# Side-chain changes in a minibinder against Trichinella eL31

The target was eL31, a protein of the large ribosomal subunit, from Trichinella. Its binding site combined helices, strands and loops, with lysines and arginines surrounding a patch of nonpolar side chains.

Target sequence, possibly one domain of the protein: MVKKQKDSSEKSKKLSPVTREYTVHMHKRIHGIGFKKRAPRAIKEIRKFARQQMGTDDVRIDTRLNKHIWSRGIRNVPFRIRIRLSRRENEDEESTTKAYTLVTHVPVESFKRLRTINVQAED

Starting binder, 65 residues: DEEEEEVLEELKETLSKAKSDSEYIDRFVDFYEEVVDENEEIADKIAKMYIKALDNGTYFKELLQ

The binder's second helix lay across target P40, I43 and I61, and its third against target W70 and I74. Acidic binder residues paired with target K36, K37, K44 and R47. None of these binders was made or tested, and every structure and outcome was computed. Each round started from the best design so far and was compared with it; changed positions always belong to the binder.

## 1. Positions 4, 40 and 52

The changes were E to D at position 4, E to D at position 40 and K to E at position 52. Only E40 had touched the target steadily, through packing and a salt bridge with K36. The variant was predicted to associate about as readily as the starting design and was not kept. D40 preserved both interactions, suggesting that either acid could reach the flexible lysine.

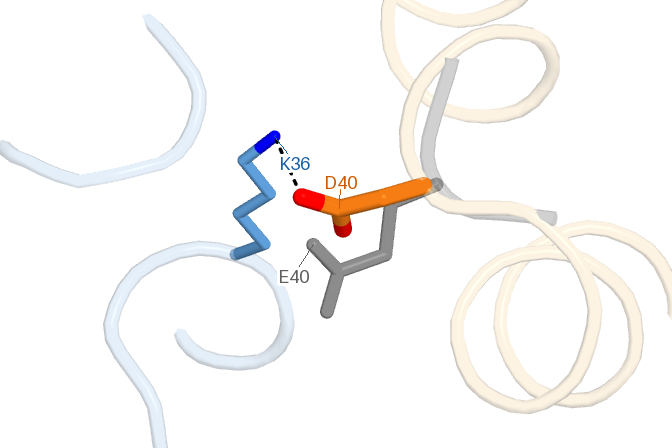
E to D at position 40 beside target K36, with the old side chain gray, the new one orange and target residues blue. Here and below, any dashes link polar atoms that lie close in one sampled model; the text goes by what most predictions agree on, which may be fewer bonds.

## 2. Positions 30, 44 and 50

This round combined D to Y at position 30, D to F at position 44 and Y to L at position 50. The aspartates had paired with target K44 and K36, respectively, while Y50 had hydrogen-bonded to target N66 and packed against W70. The predicted grip loosened greatly. No reliable bound arrangement emerged, so the loss could not be traced to one change.

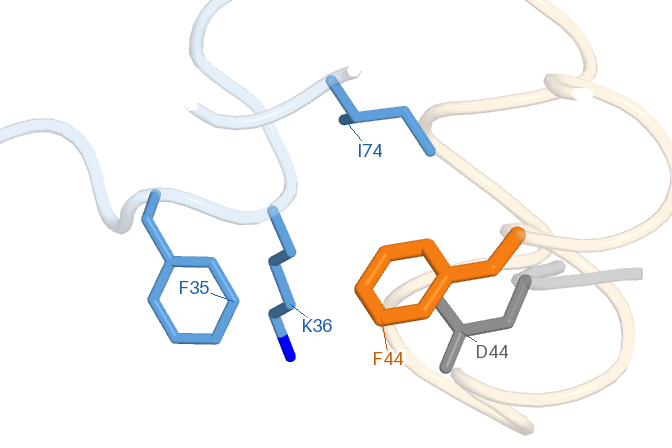
D to F at position 44, with target F35, K36 and I74.

## 3. Position 33

The change was E to L at position 33, where glutamate had rested against target P40 and K44 and formed a salt bridge with the latter. According to the prediction, the variant bound better, and it became the best design so far. L33 gave up the bridge but packed against target K37 as well as P40 and K44. Leucine probably suited the nonpolar surface formed by the proline ring and the lysines' hydrocarbon stems.

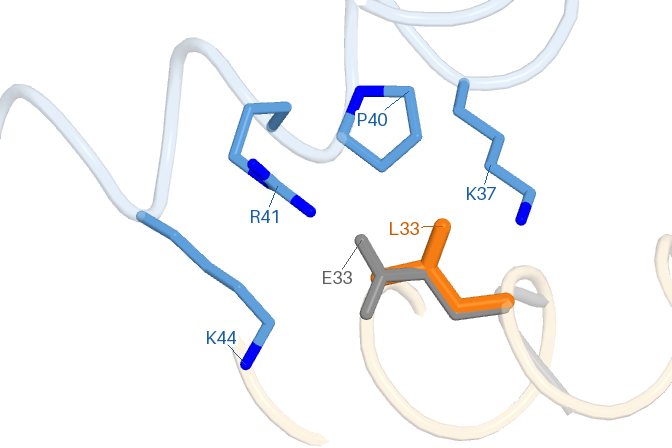
E to L at position 33, with target K37, P40, R41 and K44.

## 4. Positions 22, 25 and 29

The changes were S to T at position 22, I to L at position 25 and V to G at position 29. S22 had hydrogen-bonded to target R47 and the I61 backbone and lain against R60. I25 had contacted target I43, I61, T63 and N66, and V29 target P40, I43 and K44.

Predicted affinity fell sharply. T22 and G29 only grazed the target, and L25 retained just N66. The second helix appeared to have lost its close fit, though no single change could be blamed.

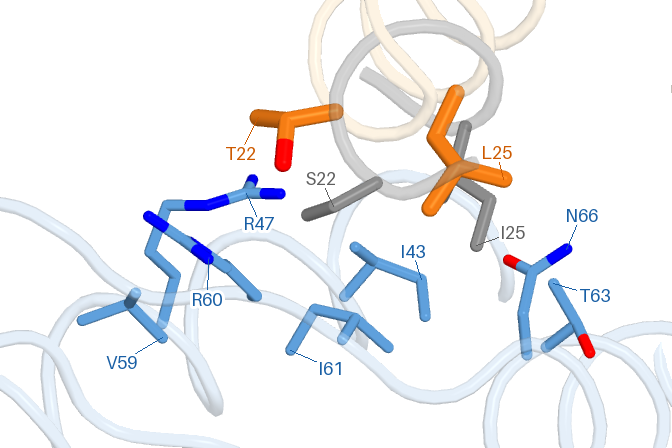
I to L at position 25 and S to T at position 22, with target I43, R47, R60, I61 and N66.

## 5. Positions 22, 29 and 36

S to T at position 22 and V to G at position 29 recurred, now with V to A at position 36, where valine had touched target K36 and K37. Computed binding strength was lower than for the best design so far. T22 kept the serine's contacts this time, but G29 merely brushed target P40 and A36 had no steady partner. Lost nonpolar bulk was a plausible cause, perhaps compounded by glycine's tendency to destabilize helices.

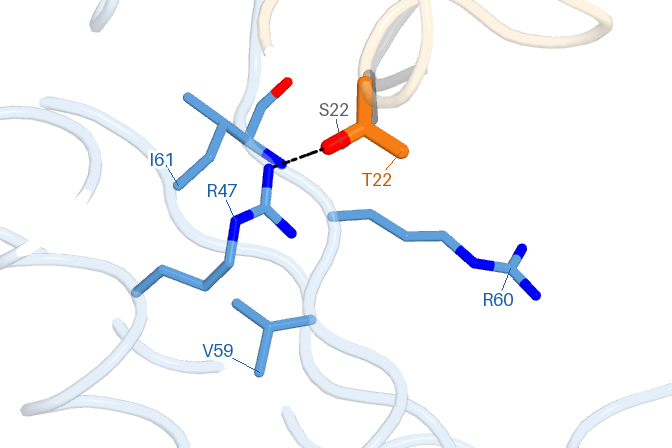
S to T at position 22, with target R47, V59, R60 and I61.

## 6. Position 20

The change was S to D at position 20, a loop residue without steady target contact. The variant was expected to associate about as readily as the best design so far and was set aside. D20 also lacked a partner, which probably explained why the added charge mattered little.

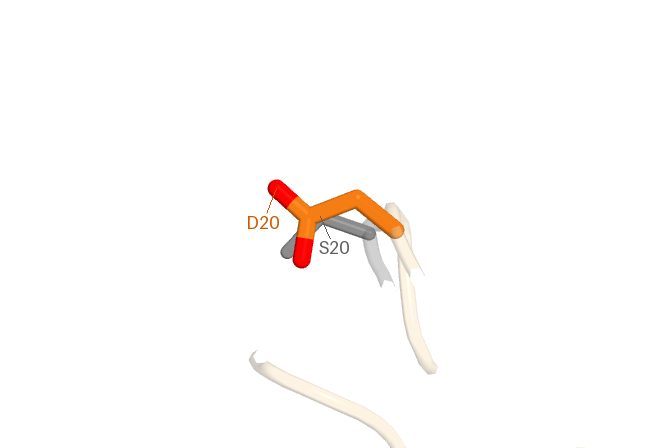
S to D at position 20, with no target residue near enough to be drawn.

## 7. Positions 25, 40 and 44

I to L at position 25 accompanied E to K at position 40 and D to N at position 44. The isoleucine had sat beside target I43 and I61, and both acids had paired with target K36. The modelled grip loosened. L25 kept most of its contacts but lost target T63, K40 had no steady partner, and N44 offered K36 only a hydrogen bond. Losing both salt bridges may have mattered, as may the altered shape at position 25.

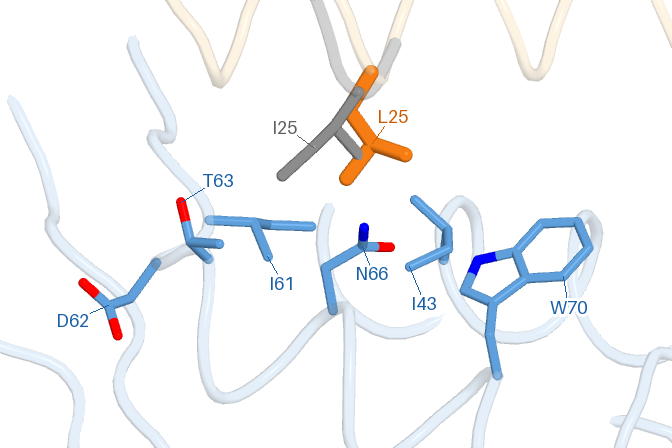
I to L at position 25, with target I43, I61, T63 and N66.

## 8. Position 30

The change was D to N at position 30, whose aspartate had formed a salt bridge with target K44. According to the prediction, binding was about the same, and the change was not retained. N30 hydrogen-bonded to the same lysine, suggesting that a neutral polar partner sufficed.

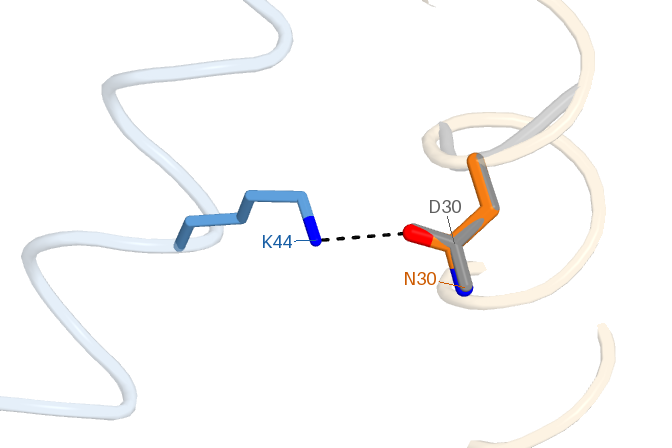
D to N at position 30, with target K44.

## 9. Position 26

This round made the change D to E at position 26, where aspartate had paired with target R47. Predicted affinity stayed roughly level, so the best design so far stood. The longer acid evidently served as well, keeping the salt bridge, although binder S22 lost its hydrogen bond to that arginine.

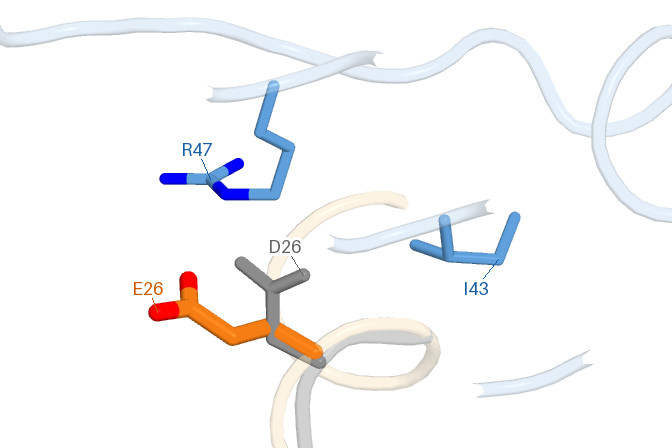
D to E at position 26, with target I43 and R47.

## 10. Positions 29, 50 and 54

The changes were V to L at position 29, Y to M at position 50 and L to Y at position 54. V29 had lain against target P40, I43 and K44, Y50 against N66 and W70, and L54 against K67 and W70. Computed binding strength was far lower, and the binder could not be placed with confidence. Reshaping both helices' packing surfaces may have spoiled the fit, but the individual effects were unresolved.

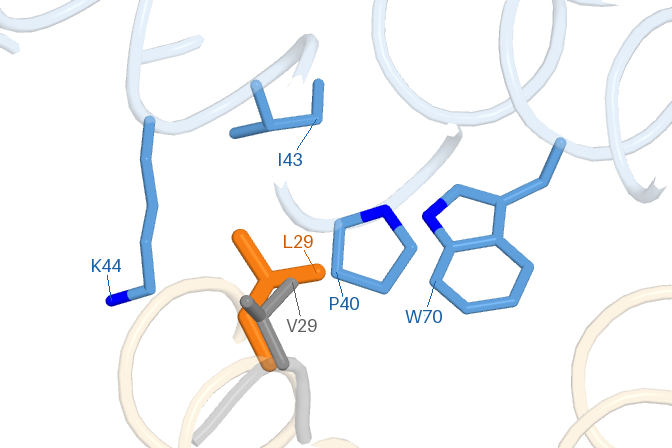
V to L at position 29, with target P40, I43, K44 and W70.

## 11. Position 50

The change was Y to R at position 50, where tyrosine had engaged target N66 and W70. The variant was predicted to associate far less readily than the best design so far. R50 still hydrogen-bonded to N66 and touched W70, though binder I51 lost contact with that tryptophan, so the contacts hardly explained so large a drop. Every variant lacking Y50 had fared very poorly, suggesting that its rigid aromatic ring mattered.

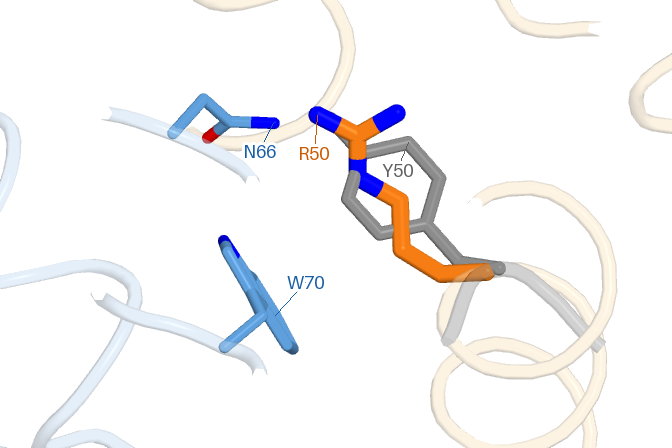
Y to R at position 50, with target N66 and W70.

## 12. Position 25

The change was I to Q at position 25, whose isoleucine had packed among target I43, I61, T63 and N66. The predicted grip loosened. Q25 hydrogen-bonded to target R47 and the I61 backbone but packed only against N66, while binder S22 lost its own bond to I61. The new polar contacts apparently did not make up for uncovering the target's two isoleucines.

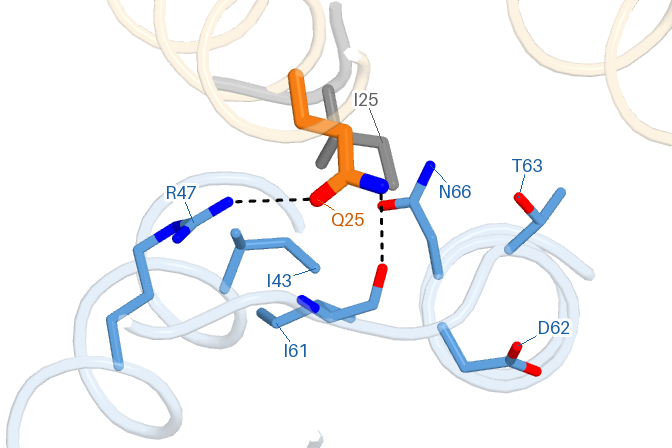
I to Q at position 25, with target I43, R47, I61 and N66.

## 13. Positions 6, 26 and 55

This round combined E to R at position 6, D to E at position 26 and D to K at position 55. E6 had no steady target contact, D26 had paired with target R47, and D55 had grazed target K67. According to the prediction, the variant bound better, and all three changes were carried forward. The new residues made essentially the same contacts, leaving the gain unexplained; the change at position 26 had made little difference alone in round 9.

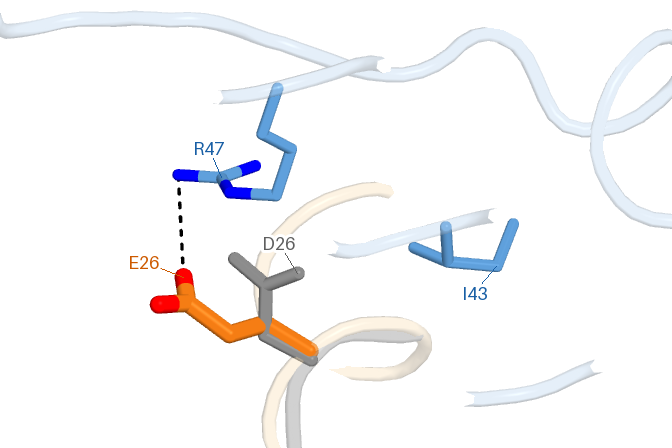
D to E at position 26, with target I43 and R47.

## 14. Positions 1, 2 and 52

The changes were D to G at position 1, E to P at position 2 and K to A at position 52, none of which had steadily touched the target. Predicted affinity improved, and this variant became the best design so far. The replacements made no steady contacts either. An effect on the binder's own fold was conceivable, since proline can suit the start of a helix and alanine its interior.

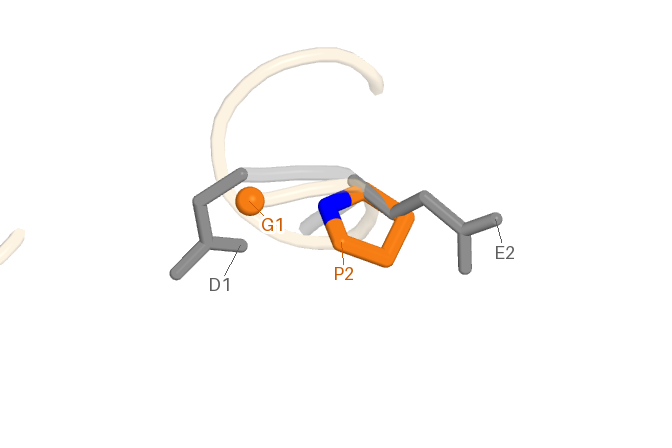
D to G at position 1 and E to P at position 2, with no target residue near enough to be drawn.

## 15. Position 29

The change was V to R at position 29, where valine had nestled against target P40, I43 and K44. Computed binding strength was far lower than for the best design so far. R29 kept those neighbours but brought positive charge close to target R47, and binder D30 and L33 both lost their interactions with K44. Repulsion and crowding were likely causes. Together with the glycine and leucine variants, this suggested a narrow tolerance for size.

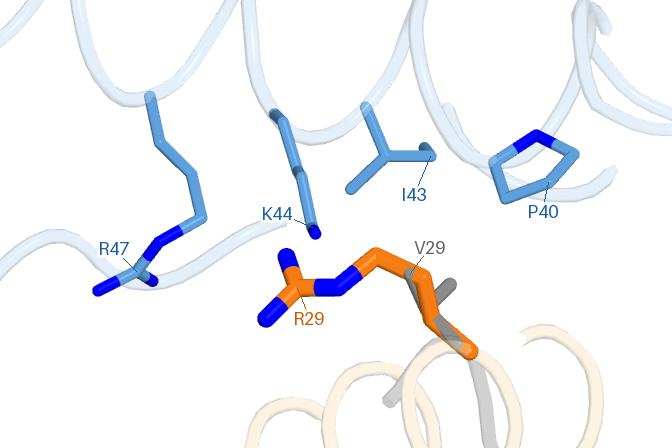
V to R at position 29, with target P40, I43, K44 and R47.

## 16. Positions 36, 44 and 61

The changes were V to L at position 36, D to G at position 44 and K to L at position 61. V36 had touched target K36 and K37, D44 had paired with target K36, and binder K61 had no steady partner. The variant was expected to associate about as readily as the best design so far and was not adopted. L36 kept the valine's contacts, while G44 and L61 made no steady ones. The lost salt bridge seemed dispensable here, perhaps because binder E40 still supplied one.

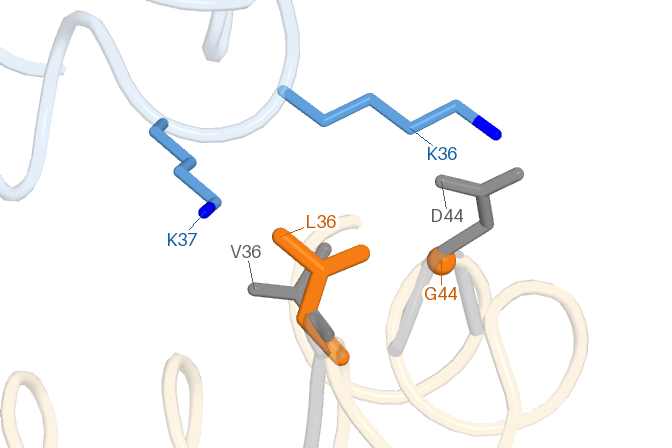
V to L at position 36 and D to G at position 44, with target K36 and K37.

## 17. Position 30

The change was D to E at position 30, where aspartate had paired with target K44. The modelled grip neither tightened nor loosened appreciably, and aspartate stayed. E30 kept the bridge, although binder L33 lost contact with the lysine. As in round 8, the position appeared to accept different polar partners for K44.

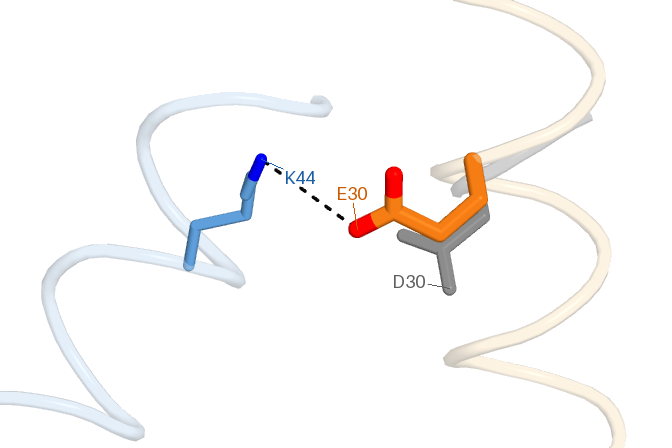
D to E at position 30, with target K44.

## 18. Positions 40, 47 and 51

The changes were E to R at position 40, A to E at position 47 and I to V at position 51. E40 had paired with target K36, A47 had touched target I74, and I51 target W70 and G73. According to the prediction, binding was about the same, and the changes were not kept. R40 had no steady partner, E47 still touched I74, and V51 retained only W70. Binder D44 remained to pair with target K36, consistent with one acid being enough.

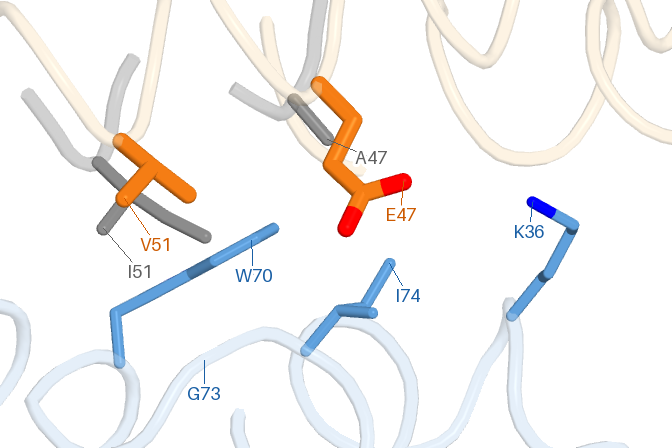
I to V at position 51 and A to E at position 47, with target K36, W70, G73 and I74.

## The final design

The best design overall came from round 14 and carried the changes of rounds 3, 13 and 14. It was predicted to bind far better than the starting design, with a confidently modelled interface.

Final sequence: GPEEERVLEELKETLSKAKSDSEYIERFVDFYLEVVDENEEIADKIAKMYIAALKNGTYFKELLQ

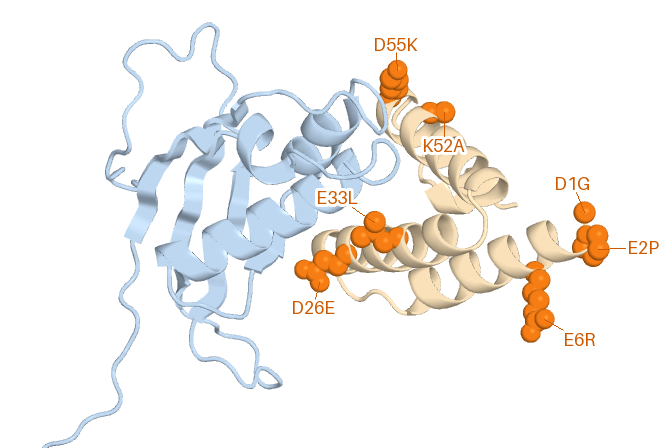
The final complex, with the target pale blue, the binder pale orange and side chains that differ from the start as orange spheres.

## What the target wants from a binder

The predictions favored a closely fitted nonpolar core: isoleucine at binder position 25 by target I61, valine at 29 against target P40 and I43, and leucine at 33 along the target's lysine stems. Tyrosine at 50 was favored against target N66 and W70, with binder F28, I51 and L54 also covering the tryptophan.

Around this core, the predictions favored an acid at 26 for target R47, an acid or amide at 30 for target K44, and probably at least one acid at 40 or 44 for target K36. They argued against glutamine at 25, arginine at 29 or 50, and combinations that stripped bulk from the second helix. Changes away from the interface could also accompany predicted gains, for reasons the contacts did not reveal.